# Fitting a nanobody to an archaeal response regulator

The surface this nanobody covers is a patch of helices and adjoining loops, where aromatic and aliphatic side chains lie among charged ones. It belongs to a two-component system response regulator from a Thermoplasmatota archaeon.

Target sequence: MKKIIAVDDELDLLFTIKKVIEYSNDDYKVTTIDSGKKLFQQLKKETPDLILLDIMMPVENGWEIHKKIKSTPEWSRIPIIFISSVVDDTSKRTAREMGDDYLEKPFTFDDLNTKIKNVLNKIK

Starting nanobody: EVQLVESGGGLVQAGGSLRLSCAASGSISSISSAGWYRQAPGKQRVVVASIISYGATFYSNSVKGRFTISRDNAKNTVYLQMNSLKPEDTAVYYCWLYTSSQEDYWGQGTQVTVSS

Numbering is sequential along each chain and follows no antibody scheme. Every structure and outcome here is computed, and nothing has been measured.

At the start, the binder's CDR1 and CDR2 gather around target D12, L13 and T16, with CDR2 also reaching target F107 and F109. CDR3 covers target F15 and K19, while the framework meets target V20, Y23 and T108 to D110. Each trial modifies the current lead, the best design so far.

## Trial 1: I52K

Q: Is predicted binding lost with I52K?

A: Yes, it declines. In CDR2, I52 rests against target D12 and L13, whereas the lysine variant cannot be placed reliably. Despite the nearby aspartate, a charge probably suits this partly nonpolar spot poorly. The starting design remains the current lead.

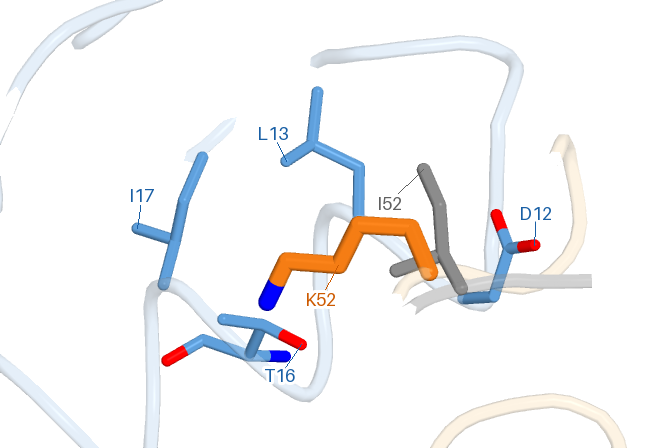
I52K laid onto the earlier pose, with the old side chain gray, the new one orange, and target D12, L13, T16 and I17 blue. Each close-up shows one of several predicted models, with close polar atoms joined by dashes; the text counts only contacts that most of the models share.

## Trial 2: I52L

Q: Does I52L improve the fit to the target?

A: Yes, predicted binding improves. Leucine keeps isoleucine's contacts with target D12 and L13. Binder Y98 now touches target D12, while binder S33 loses its hydrogen bond to target T16 and binder Y54 its packing against target E10. Leucine branches farther from the backbone, which may let the loop settle more comfortably. I52L is carried forward.

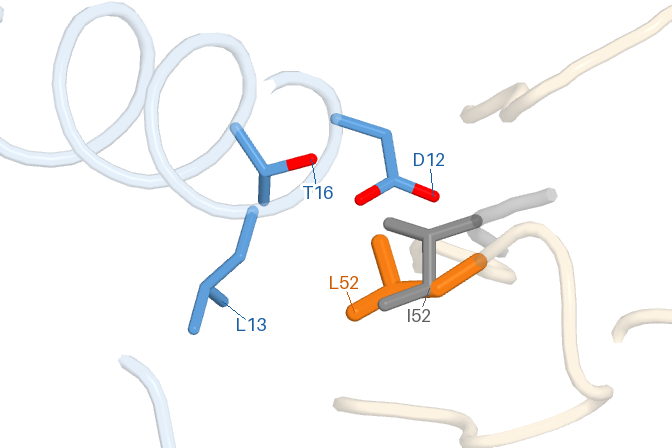
I52L beside target D12, L13 and T16.

## Trial 3: S33I/F58Y

Q: Is S33I/F58Y predicted to be the better binder?

A: No, it is predicted far worse. In the current lead, S33 of CDR1 touches target D12, and F58 of CDR2 lies against target L13, F107 and F109. The variant has no dependable pose, and this trial alone cannot separate the substitutions. Neither is kept.

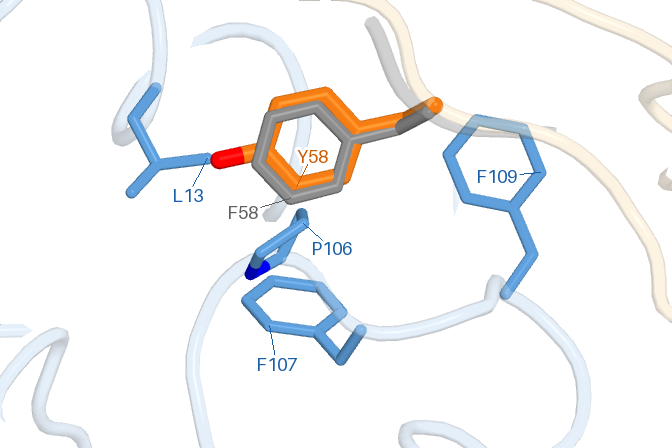
F58Y with target L13, P106, F107 and F109.

## Trial 4: S50D

Q: Would S50D bind better or worse than the current lead?

A: Far worse, by prediction. The small S50 of CDR2 only grazes target T16 and F109, and with aspartate no convincing complex emerges. Burying a charge without a partner is a plausible cause. Serine stays.

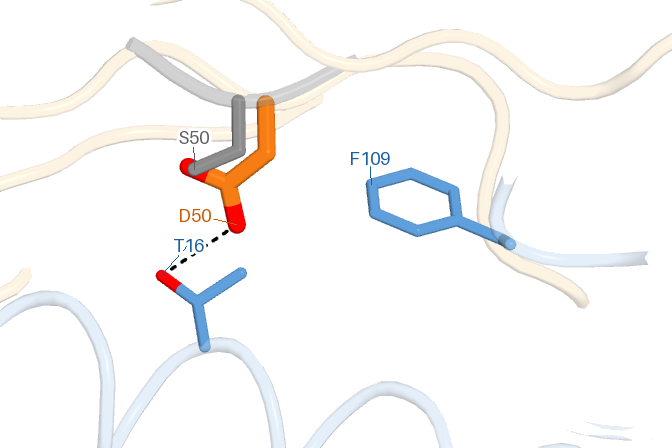
S50D near target T16 and F109.

## Trial 5: F58Y

Q: Could we check whether F58Y alone gives the target a stronger partner?

A: Yes, a much stronger predicted partner. Tyrosine retains the ring's contacts with target L13, F107 and F109 and adds P106, while binder S50 settles against target T16. The hydroxyl may suit the polar edge of this hydrophobic patch. F58Y joins the current lead, and S33I becomes the likely culprit in trial 3.

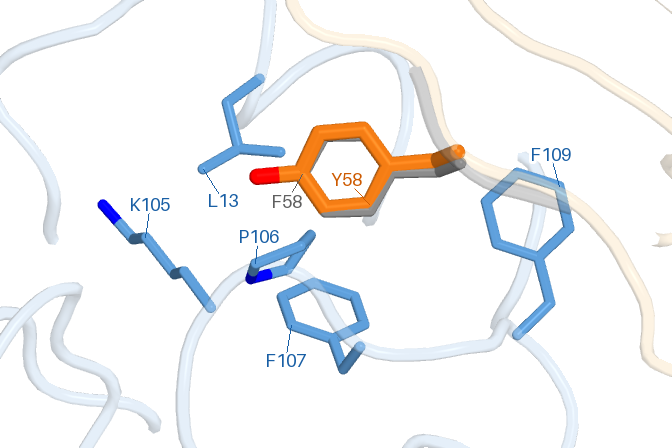
F58Y among target L13, K105, P106, F107 and F109.

## Trial 6: S33V

Q: Would S33V make a stronger or a weaker candidate?

A: Weaker, the prediction suggests. Valine touches target D12 as serine does and also reaches F15, but binder Y98 loses contact with target D12. The two binder side chains may compete for room. The current lead is unchanged.

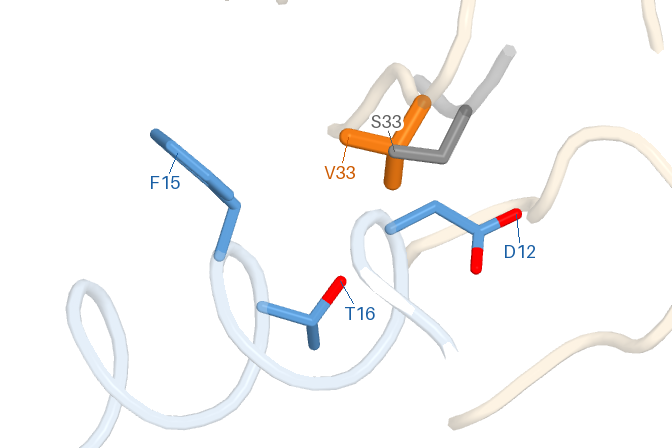
S33V beside target D12, F15 and T16.

## Trial 7: S33V/Y98R

Q: Is binding lost with S33V/Y98R?

A: No, predicted binding gains. Valine again adds target F15. In CDR3, Y98 lies against target L11, D12 and F15, whereas arginine keeps only F15, and binder S32 gains a hydrogen bond to target D12. Comparison with trial 6 credits Y98R, at least alongside valine: a flexible, positive side chain may suit this acidic neighborhood. Both substitutions are kept.

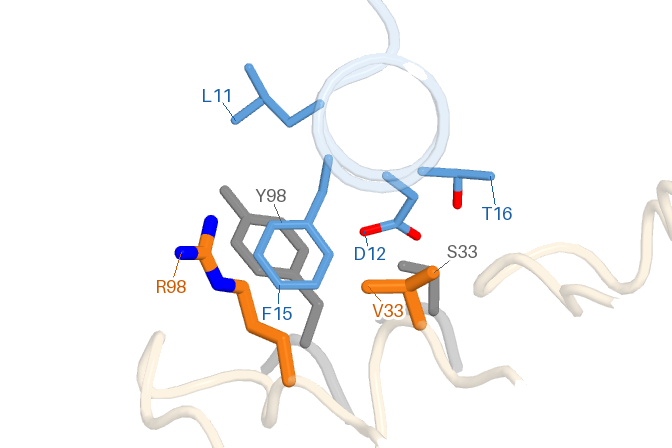
S33V/Y98R with target L11, D12, F15 and T16.

## Trial 8: S32A/S50I/L52S/S53D

Q: Does S32A/S50I/L52S/S53D improve complementarity?

A: No, predicted binding worsens sharply, and the pose becomes uncertain. The substitutions remove the hydroxyls that bond binder S32 and S53 to target D12 and binder S50 to target T16, along with the leucine covering target L13. S53D could also repel target D12. Blame cannot be divided, and none is kept.

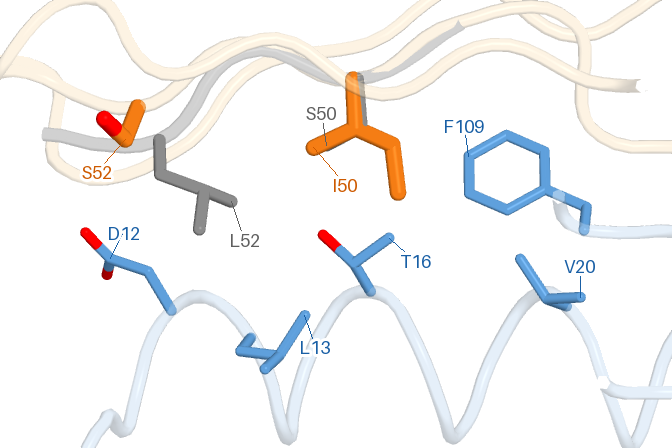
S50I/L52S laid onto the earlier pose, with target D12, L13, T16, V20 and F109.

## Trial 9: S53R

Q: Is S53R predicted to be the better binder?

A: No, it is predicted comparable. This CDR2 position keeps its backbone hydrogen bond to target D12 and trades serine's side-chain bond for packing and a salt bridge. The cost of desolvating and ordering arginine may cancel the benefit. Serine stays.

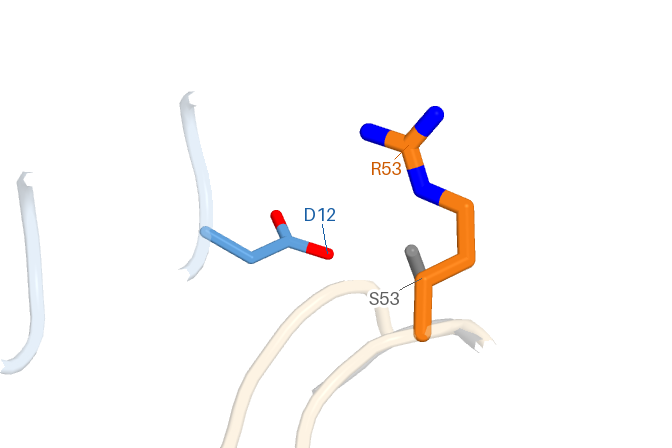
S53R beside target D12.

## Trial 10: S32L/Y58L/Y59F/R98K

Q: Would S32L/Y58L/Y59F/R98K bind better or worse?

A: Worse than the current lead, as modelled. Binder L32 replaces a hydrogen bond to target D12 with packing against L11 and D12. Binder L58 holds target F109 but gives up L13, P106 and F107. Binder F59 and K98 preserve their predecessors' contacts. The leucines are plausible suspects, though neither is isolated, and the set is dropped.

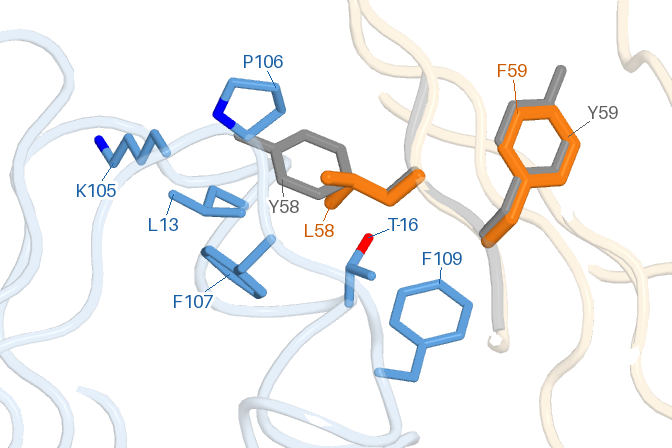
Y58L/Y59F with target L13, T16, K105, P106, F107 and F109.

## Trial 11: S50P/D104A

Q: Could we check whether S50P/D104A gives the target a stronger partner?

A: It gives a far weaker predicted partner, with no settled pose. Proline removes binder S50's hydrogen bond to target T16 and could distort the strand. Alanine removes the charge of CDR3's D104, which touches target F15. Either may matter, and neither is kept.

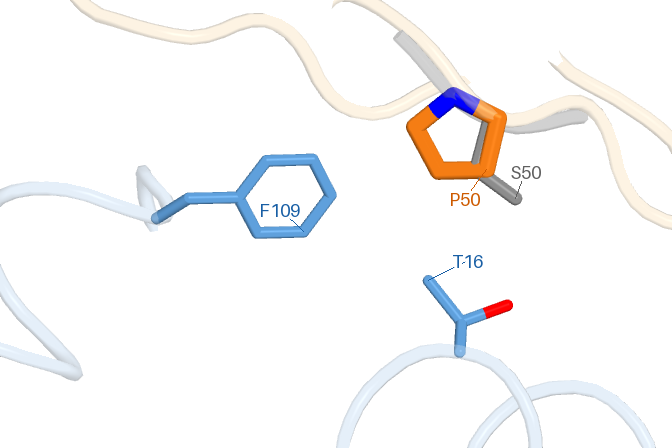
S50P near target T16 and F109.

## Trial 12: A56T

Q: Would A56T make a stronger or a weaker candidate?

A: Neither; predicted binding seems equivalent. This CDR2 position makes no lasting target contact as alanine or threonine, which probably explains its indifference. The current lead keeps alanine.

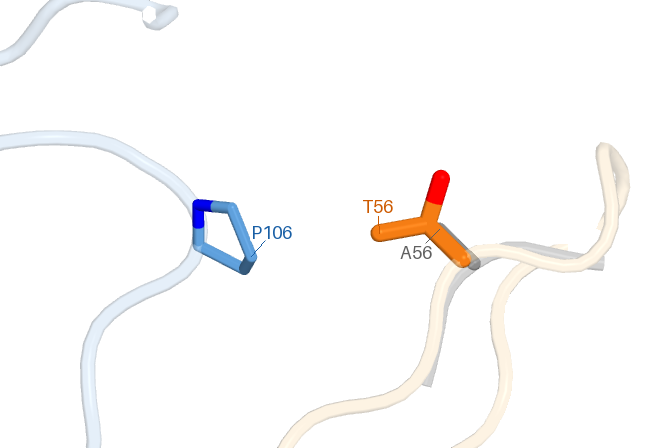
A56T shown with target P106.

## Trial 13: V33P/S50I/S53I/R98K

Q: Is binding lost with V33P/S50I/S53I/R98K?

A: Yes, predicted binding falls steeply, and no trustworthy pose remains. The isoleucines cannot make the serines' side-chain hydrogen bonds to target T16 and D12, and the other substitutions alter residues covering target F15. No single cause is isolated, although every variant replacing binder S50 has fared badly. The current lead stands.

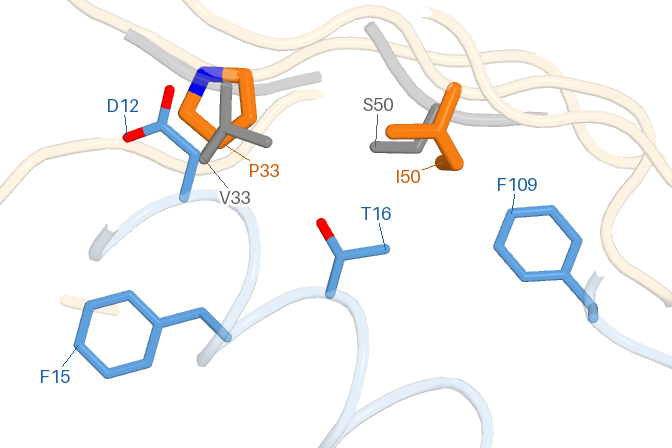
V33P/S50I with target D12, F15, T16 and F109.

## Trial 14: R98W

Q: Does R98W improve the fit at the interface?

A: No, computed binding worsens greatly. Tryptophan keeps target F15 and adds L11, and binder D104 gains a salt bridge to target K19. However, binder V33 and S50 lose their packing against target F15 and T16, respectively. The bulky ring may prop the surfaces apart. Arginine stays.

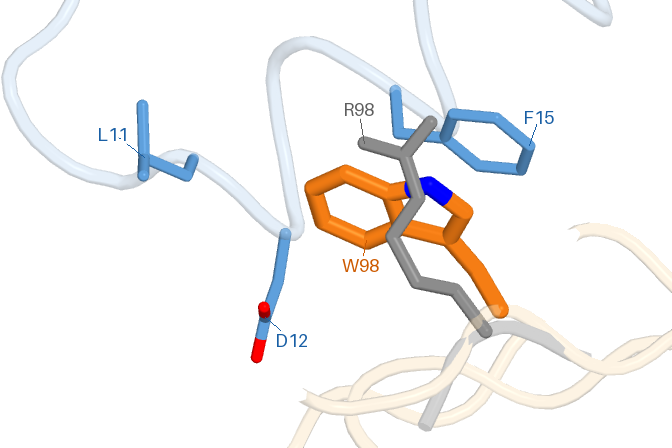
R98W beside target L11, D12 and F15.

## Trial 15: Y59H/R98M

Q: Is Y59H/R98M predicted to be the better binder?

A: No, it is predicted worse. Position 59 in CDR2 retains its backbone-to-backbone hydrogen bond with target F109, and methionine touches target F15 as arginine does. The contacts do not explain the decline, though the lost positive charge may contribute. Neither substitution is kept.

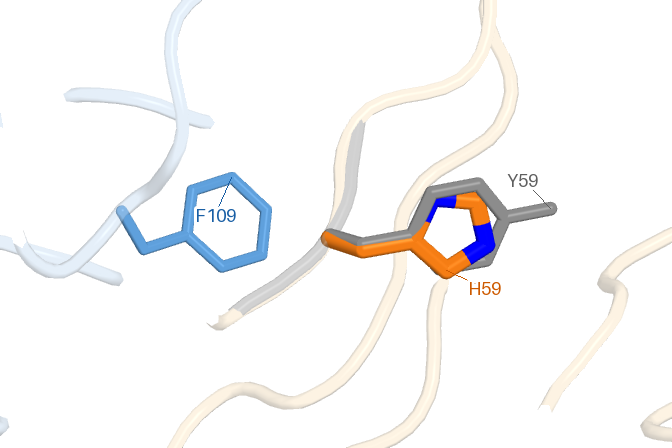
Y59H beside target F109.

## Trial 16: Y58I

Q: Would Y58I bind better or worse than the current lead?

A: Far worse, in the prediction. Isoleucine retains target F109 but loses L13, P106 and F107, and a new hydrogen bond from binder Y54 to target E10 does not compensate. A short, branched side chain apparently cannot span this patch. Tyrosine stays.

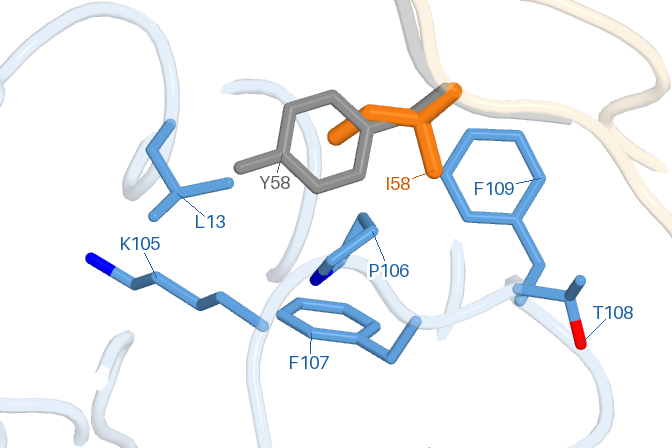
Y58I among target L13 and K105 through F109.

## Trial 17: Y58F/D104A

Q: Could we check whether Y58F/D104A gives the target a stronger partner?

A: The predicted partner is much weaker. Phenylalanine still meets target L13, P106, F107 and F109, alanine still meets target F15, and binder R98 gains a hydrogen bond to the backbone of target L11. These contacts leave the loss unexplained. Trial 5 suggests the hydroxyl matters, but so might the charge at binder position 104. Both substitutions are dropped.

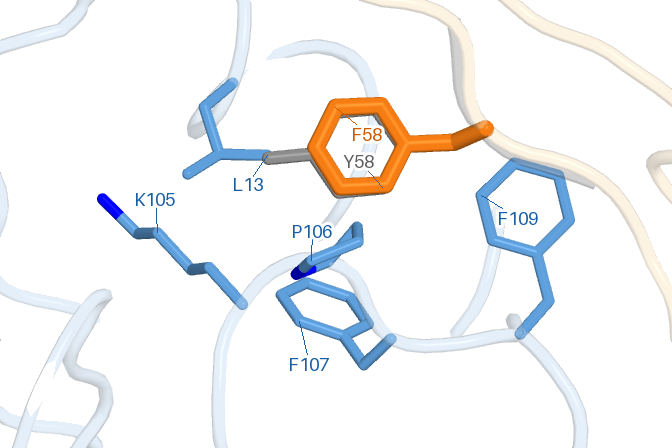
Y58F among target L13, K105, P106, F107 and F109.

## Trial 18: A56T/W96D/S100V/D104E

Q: Would A56T/W96D/S100V/D104E make a stronger or a weaker candidate?

A: Stronger, the prediction suggests. In CDR3, W96 lies against target F15 and K19, whereas aspartate forms a salt bridge with K19. Binder E104 keeps target F15 and also pairs with that lysine. Binder Y37 gains contact with target K19, binder R98 bonds to the backbone of target L11, and binder V47 leaves target Y23.

Binder positions 56 and 100 make no steady contact before or after. Charge pairing is therefore the likeliest explanation, although no substitution can take the credit alone. All four are kept.

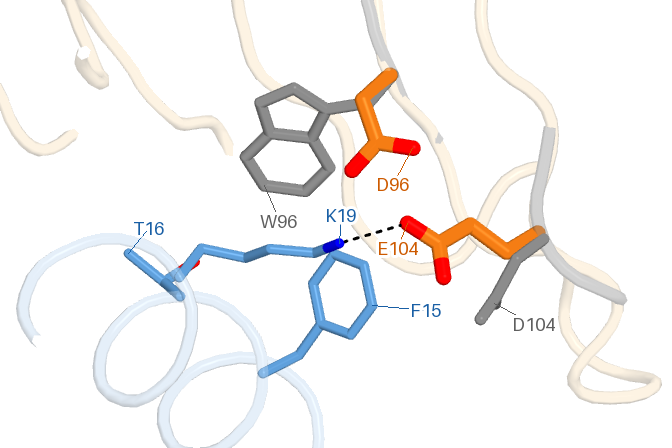
W96D/D104E with target F15, T16 and K19.

## The resulting design

The best design carries S33V/I52L/A56T/F58Y/W96D/Y98R/S100V/D104E and is predicted to bind far better than the start, with a confidently modelled interface.

Final sequence: EVQLVESGGGLVQAGGSLRLSCAASGSISSISVAGWYRQAPGKQRVVVASILSYGTTYYSNSVKGRFTISRDNAKNTVYLQMNSLKPEDTAVYYCDLRTVSQEEYWGQGTQVTVSS

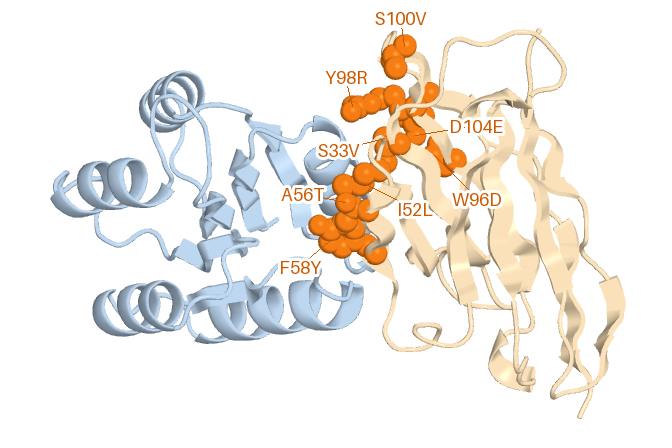
The whole final complex, with the target pale blue, the binder pale orange, and side chains that differ from the start as orange spheres.

## What this target wants

The predictions favor tyrosine at binder position 58, spanning target L13, P106, F107 and F109, and leucine at binder position 52, against target D12 and L13. Nearby, the favored design keeps small hydrogen-bonding residues: binder S50 for target T16, and binder S32 and S53 for target D12, although arginine serves about as well at 53. The backbone of binder Y59 holds target F109, while framework residues cover target V20, Y23, T108 and D110.

In CDR3, the predictions favor arginine at 98, which in the final model lies on target F15 and forms a salt bridge with target D12. Binder V33 appears in an improved design only alongside that arginine. Acidic residues at binder positions 96 and 104 appear to suit target K19, on the evidence of a combined trial.

On the binder, the predictions argue against lysine at 52, aspartate at 50, an aliphatic residue at 58 and tryptophan at 98, and they suggest caution over any replacement of S50. An added contact counts for little if the side chain making it unsettles its neighbors.